Researcher: How can an antibody grip a site made largely of loops, where greasy side chains and bare backbone lie among a few charges? The target is a lipoyl-binding domain-containing protein from Actinomycetota.

Target sequence: MEEVFVPAVGMAMDNVVLLEWLKNPGDQVNAGDVIAIIETDKTTMDLTCETSGTLGAHRYAINSEVPAGQTIAVVLAPGESE

Starting antibody Fv: VH: QVQLQESGPGLVKPSETLSLTCTVSGFSINRALWHWVRQAPGKGLEWLGVINFFGETVYNTPFTSRLTISVDTSKNQFSLKLSSVTAADTAVYYCARMLHRPLDHWGQGTLVTVSS VL: EIVLTQSPDFQSVTPKEKVTITCRASQSVSDYLHWYQQKPDQSPKLLIKHASDLASGIPSRFSGSGSGTDFTLTINSLEAEDAATYYCQQSEDEILTFGQGTKLEIK

A model of the two together, with the target as the first chain:
């Protein structure tokens, strides 16, 4: 499975805000698809997946703070479960 | 397990550029911040700088004119270049990972000697 | 620049004794103060993070305390393997700094 995570933005590993989910649990996703949008202290940023598969559960709610480096969802290969 | 390994020439001539690479294995480079720290023989630890996966950097003040840190996410590596070296730059050079503030994993270090 | 001053610079200690090392910051670093152990010819190893949190795999005889400007590393019952140099390091500022180090030797 692939972990979709908040990359190491900024210089102190500060929290970001999850603004929007563009894919939902159970959706089929393709490599390069935008899964979520986050807000950093400077701008907004798209979070993409690198593999194709089925999106797992949302680990954070919209408008919640997410520590940089944390996994927000996983992409499951055929037959995998969380 | 995450592992960091420094590599590069161990001997550099004065006035030339010191160049090192840190290879990160077992961990994606864009999930943490990456630091260079050095230690002259018999001396304490000296922080050099940090890079994030966007290529943004902060350098320690004495090094701002001579130091370049870069990242290559496709190779899971980050690098250091220190220009115009003198004997004072002779040290063991460490790469290190920062996750949530502390430097929690360090490479083994590589000695770089600046000598004619 | 945040200057970290450790005390003492050097201490020769007997096994089983309690050892205390202090670190003073030139301005508040909140709890963003970390301790590292460096044995001869080895890289530094994280001991204590965020002033008081034991890093993974570190024996419970190590502890840390303090906040703001005054911090303490304690080894409650020194073992021979604890002979090393100890550094404090702050990450409150974007420019990181280390203390000058405290070398512990076994008598």

Modeller: It has to cover the nonpolar groups while giving buried polar atoms a partner. All the structures and binding effects discussed here are computed predictions, with no laboratory measurement behind them. Numbering runs sequentially along each chain.

At the start, heavy-chain Arg31 pairs with target Glu3 and lies against target Phe5, while heavy-chain Leu33, Val50, Asn52 and Val58 surround target Met11.

Researcher: What does heavy-chain Asn30Arg/Ala32Ile do in CDR-H1?

Modeller: It scores below the starting design and is dropped. Asn30 rests on target Phe5 and shares a backbone hydrogen bond with target Ala8, while Ala32 grazes target Ala8 and Met13. The variant cannot be placed reliably, so its contacts offer no explanation.

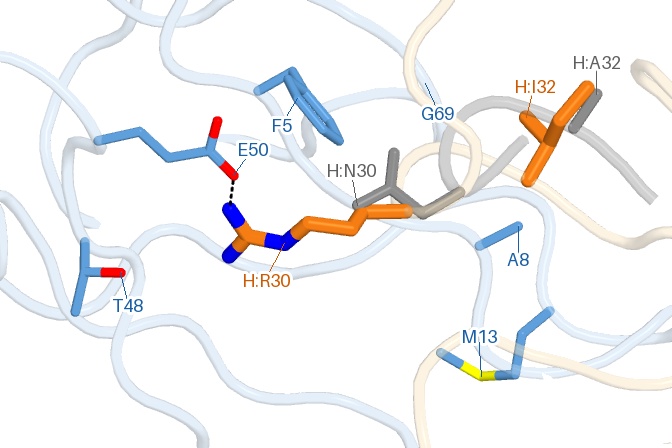
Heavy-chain Asn30Arg/Ala32Ile near target Phe5, Ala8 and Met13, with old side chains gray, new ones orange and target residues blue. Here and below, any dashes link polar atoms that lie close in one sampled model; the text counts only contacts that most of the models share.

Researcher: And heavy-chain Ala32Thr/Val58Met?

Modeller: This also ranks lower than the start. Val58, in CDR-H2, originally contacts target Met11, but the new binding geometry is uncertain. Both variants put a larger, branched residue at position 32, which may lack room, though neither isolates that swap.

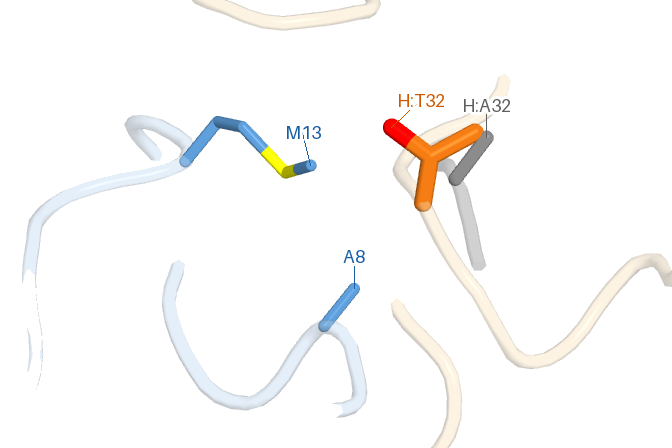
Heavy-chain Ala32Thr beside target Ala8 and Met13.

Researcher: What about heavy-chain Leu99Tyr in CDR-H3?

Modeller: It outperforms the start in silico and becomes the best design so far. Leucine only brushes target Met13, whereas tyrosine hydrogen-bonds to target Gln70. Its reach and polar tip plausibly outweigh a lost contact between heavy-chain Leu33 and target Ala12.

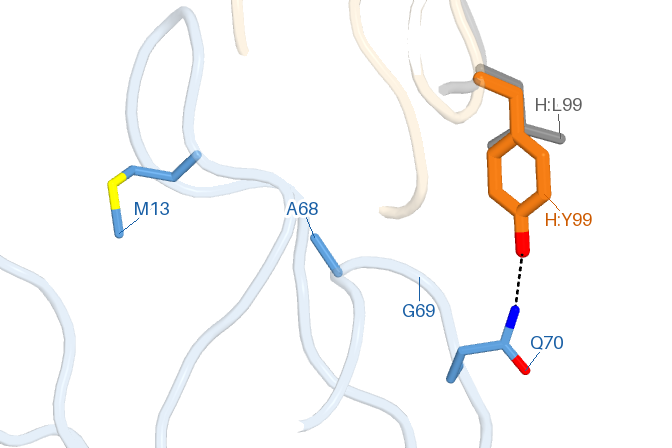
Heavy-chain Leu99Tyr with target Met13, Ala68, Gly69 and Gln70.

Researcher: On that background, how does heavy-chain Ser28Leu fare?

Modeller: It ranks lower, so serine stays. Either residue merely skims target Phe5. Elsewhere, heavy-chain Val50 and Asn52 lose target Met11, and Asn52 shifts its hydrogen bond from the backbone of target Gly10 to that of Val9. New contacts from heavy-chain Leu33 and Met98 apparently do not compensate.

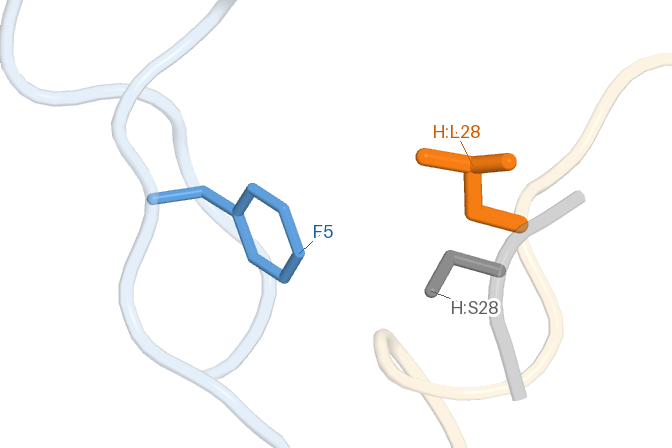
Heavy-chain Ser28Leu beside target Phe5.

Researcher: What happens with heavy-chain Leu33Val?

Modeller: The ranking hardly moves, and leucine is retained. Leucine contacts target Met11, and valine touches both Met11 and Met13. That gain may be offset as heavy-chain Asn52 loses its bond to target Gly10 and heavy-chain Val58 leaves Met11.

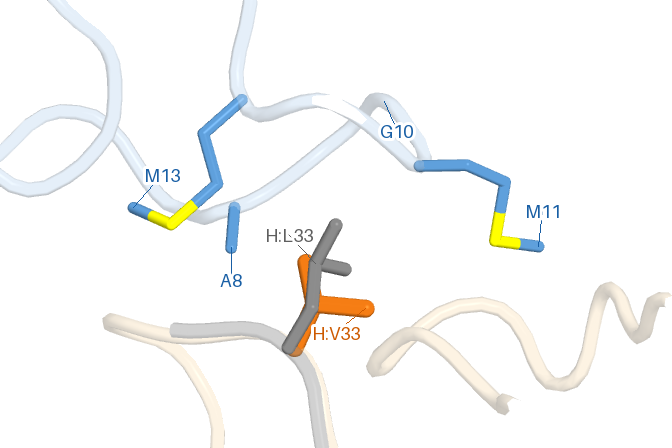
Heavy-chain Leu33Val among target Ala8, Gly10, Met11 and Met13.

Researcher: And heavy-chain Leu33Met/Ile51Val/Arg101His, spanning all three CDRs?

Modeller: That scores far below the best design so far and is discarded. Beforehand, Leu33 sits against target Met11, while Ile51 and Arg101 have only glancing contacts with target Met11 and Ala12, respectively. No dependable arrangement emerges afterwards, so no single swap can be blamed.

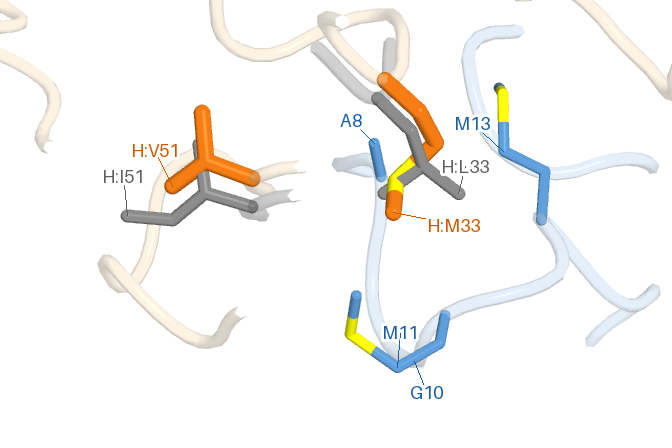
Heavy-chain Leu33Met/Ile51Val near target Met11 and Met13.

Researcher: How about heavy-chain Phe53Met/Met98Asp?

Modeller: The pair ranks higher and is carried forward. Phe53 covers target Pro7, Ala8 and Val9, while methionine keeps only Pro7. Position 98 trades a faint contact with target Met11 for one with Met13. Heavy-chain Tyr99 gains contact with target Gly69, but heavy-chain Val58 loses Met11. These mixed changes do not clearly explain the improvement.

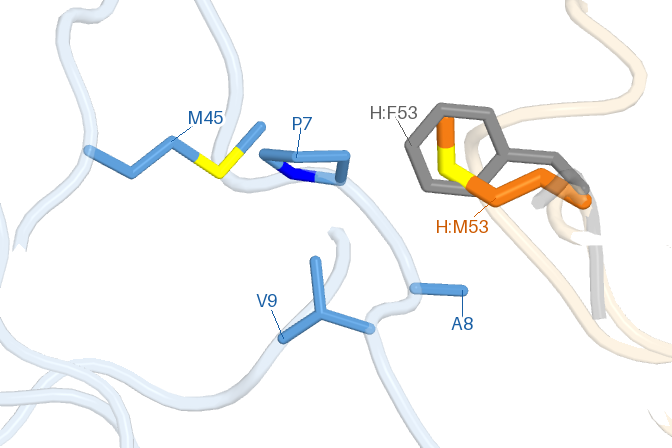
Heavy-chain Phe53Met with target Pro7, Ala8, Val9 and Met45.

Researcher: What comes of heavy-chain Asn30Arg/Met53Phe/Phe54Glu?

Modeller: It scores above the best design so far, and all three swaps stay. Arg30 preserves asparagine's contact with target Phe5 and its backbone bond to target Ala8. The restored Phe53 again spans target Pro7 through Val9, while Glu54 gives up close packing on Val9 and just grazes it and target Gly10.

The ring at 53 may suit that nonpolar stretch, but credit cannot be divided. Arg30 is evidently acceptable here, which casts more suspicion on the earlier Ala32Ile.

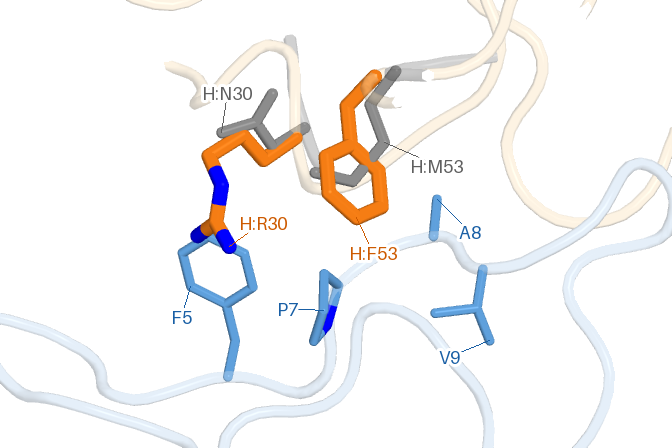
Heavy-chain Asn30Arg/Met53Phe alongside target Phe5, Pro7, Ala8 and Val9.

Researcher: What does heavy-chain Arg31Lys do?

Modeller: It underperforms in silico, so arginine stays. Lysine keeps the salt bridge to target Glu3 and the contact with target Phe5. It touches target Gly69 but loses arginine's hydrogen bonds to that backbone and to target Thr71, although heavy-chain His100 gains contact with target Ala68. Charge alone seems insufficient: arginine's broad guanidinium group can serve several partners at once.

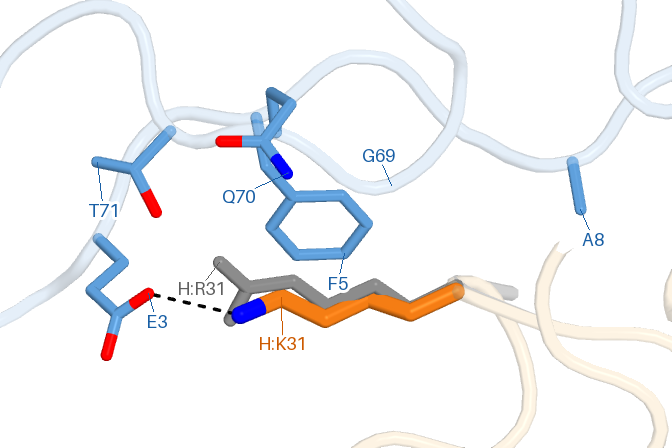
Heavy-chain Arg31Lys among target Glu3, Phe5, Gly69 and Thr71.

Researcher: And heavy-chain Ser28Pro?

Modeller: This ranks higher and is kept. In this background both serine and proline lie against target Phe5, and with proline, heavy-chain Val58 regains target Met11. Since leucine fares worse at 28, the benefit may come from proline restraining CDR-H1 rather than from added greasiness.

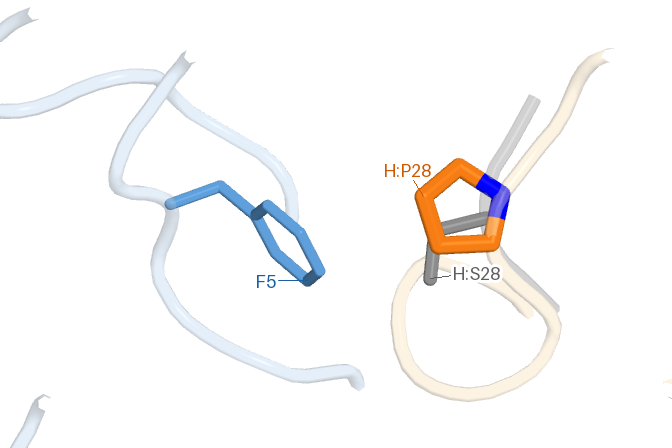
Heavy-chain Ser28Pro beside target Phe5.

Researcher: How does heavy-chain Val50Thr/Val58Pro/Tyr99His compare?

Modeller: It scores below the Pro28 design and is set aside. Positions 50 and 58 still touch target Met11. His99 keeps target Met13 but loses tyrosine's packing on target Gly69 and its hydrogen bond to that backbone. The shorter ring may be responsible, though a more polar neighbour for Met11 could also matter.

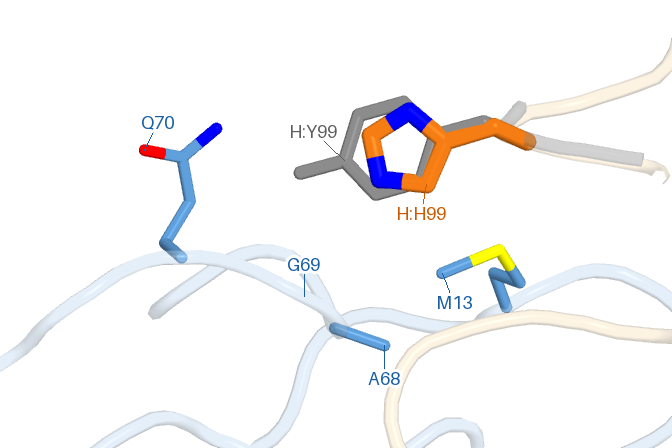
Heavy-chain Tyr99His with target Met13, Ala68, Gly69 and Gln70.

Researcher: What about heavy-chain Arg31Asn/Asp98Pro?

Modeller: It ranks far lower and is rejected. Arg31 engages target Glu3, Phe5, Gly69 and Thr71, whereas Asp98 scarcely reaches target Met13. The variant's placement is too uncertain to read. Asparagine probably lacks the length and charge for that network, but proline might also distort CDR-H3.

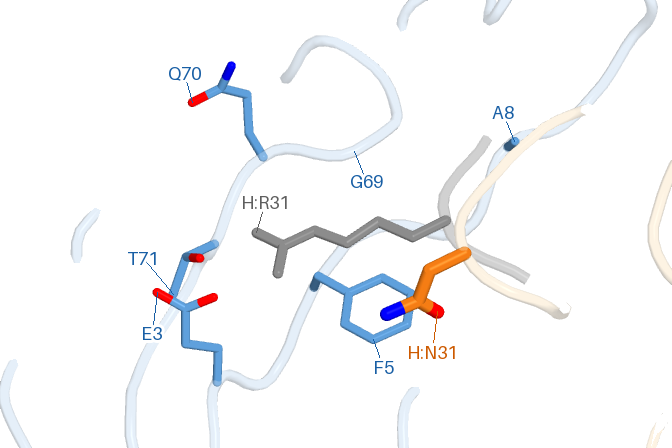
Heavy-chain Arg31Asn, laid onto the earlier design's pose, near target Glu3, Phe5, Gly69 and Thr71.

Researcher: And heavy-chain Leu33Val/Glu56Ser/Tyr99Phe?

Modeller: It scores about level and is not adopted. Val33 keeps target Met11 and Met13, Ser56 loses glutamate's salt bridge to target Lys42, and Phe99 covers target Met13 and Gly69 without tyrosine's hydrogen bond. Heavy-chain Asn52 switches its bond from target Gly10 to Ala8, and both it and heavy-chain Val58 leave Met11. The salt bridge and hydroxyl may be dispensable, although combined swaps can mask one another.

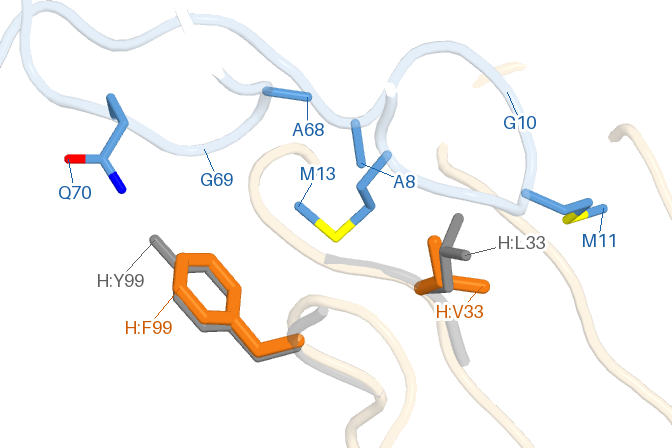
Heavy-chain Leu33Val/Tyr99Phe near target Met11, Met13 and Gly69.

Researcher: What happens with heavy-chain Ile51Leu?

Modeller: It ranks about the same, so isoleucine remains. Both isomers only brush target Met11, suggesting that their branching matters little.

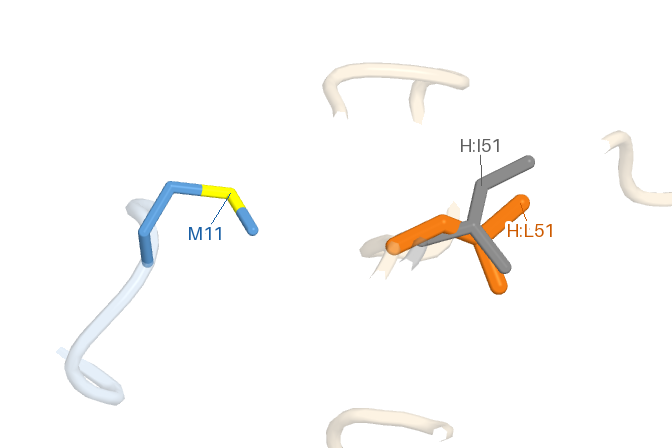
Heavy-chain Ile51Leu beside target Met11.

Researcher: How does heavy-chain Arg31Leu/His100Arg fare?

Modeller: It underperforms by a wide margin in silico and is dropped. Leu31 keeps only target Phe5, losing the salt bridge and both hydrogen bonds. His100 contacts target Met13 and bonds to the backbone of target Ala68; Arg100 instead bonds to target Asn15 and the Met13 backbone and touches target Pro67. Heavy-chain Pro28 also loses Phe5. Losing the Arg31 network is a likely cause, consistent with the lysine result, but it is not isolated here.

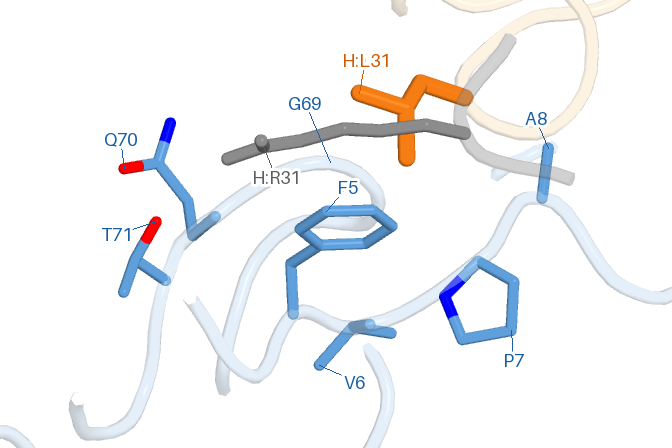
Heavy-chain Arg31Leu with target Phe5, Gly69 and Thr71.

Researcher: And heavy-chain Ile51Val alone?

Modeller: It roughly ties the best design so far, which stays unchanged. Valine, like isoleucine, hardly meets target Met11. The earlier drop with Leu33Met/Ile51Val/Arg101His therefore more likely reflects the other swaps or their combination.

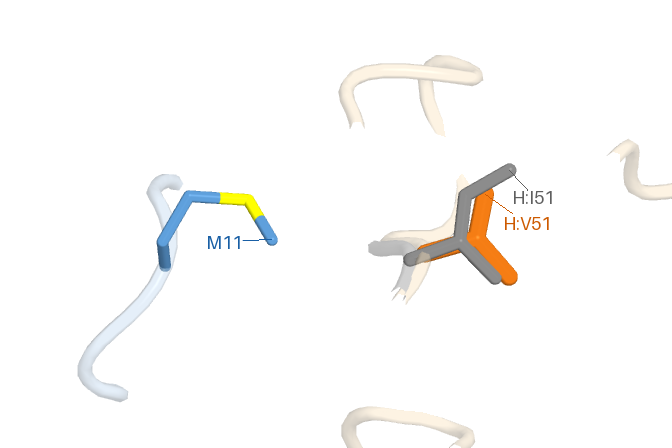
Heavy-chain Ile51Val beside target Met11.

Researcher: Which design ranks highest overall?

Modeller: The one carrying heavy-chain Ser28Pro/Asn30Arg/Phe54Glu/Met98Asp/Leu99Tyr. It scores far above the start, and its interface is predicted with confidence.

Its sequence: VH: QVQLQESGPGLVKPSETLSLTCTVSGFPIRRALWHWVRQAPGKGLEWLGVINFEGETVYNTPFTSRLTISVDTSKNQFSLKLSSVTAADTAVYYCARDYHRPLDHWGQGTLVTVSS VL: EIVLTQSPDFQSVTPKEKVTITCRASQSVSDYLHWYQQKPDQSPKLLIKHASDLASGIPSRFSGSGSGTDFTLTINSLEAEDAATYYCQQSEDEILTFGQGTKLEIK

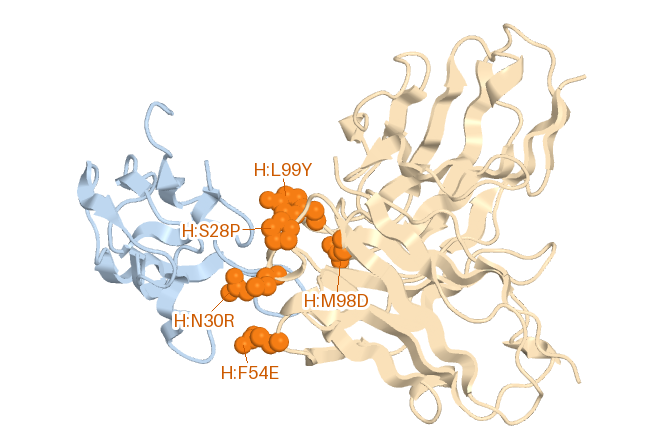
The whole final complex, with the target pale blue, the binder pale orange and side chains that differ from the start as orange spheres.

Researcher: So what does this target want from a binder?

Modeller: The predictions favor an interface carried by heavy-chain residues, with no evident light-chain role. Arginine at 31 ties together target Glu3, Phe5, Gly69 and Thr71. Beside it, proline at 28 and arginine at 30 flank Phe5, with the backbone of 30 bonding to target Ala8.

They also favor nonpolar heavy-chain residues at 33, 50 and 58 around target Met11, and a six-membered aromatic ring at 99 across target Met13 and Gly69. In the top design, heavy-chain Phe53 covers target Pro7 through Val9, while heavy-chain Asn52 and His100 bond to the target's backbone.

Conservative heavy-chain swaps at 51, or valine at 33, make little predicted difference. The changes to avoid are replacing Arg31, putting leucine at 28 and, less certainly, enlarging Ala32 or shortening the ring at 99.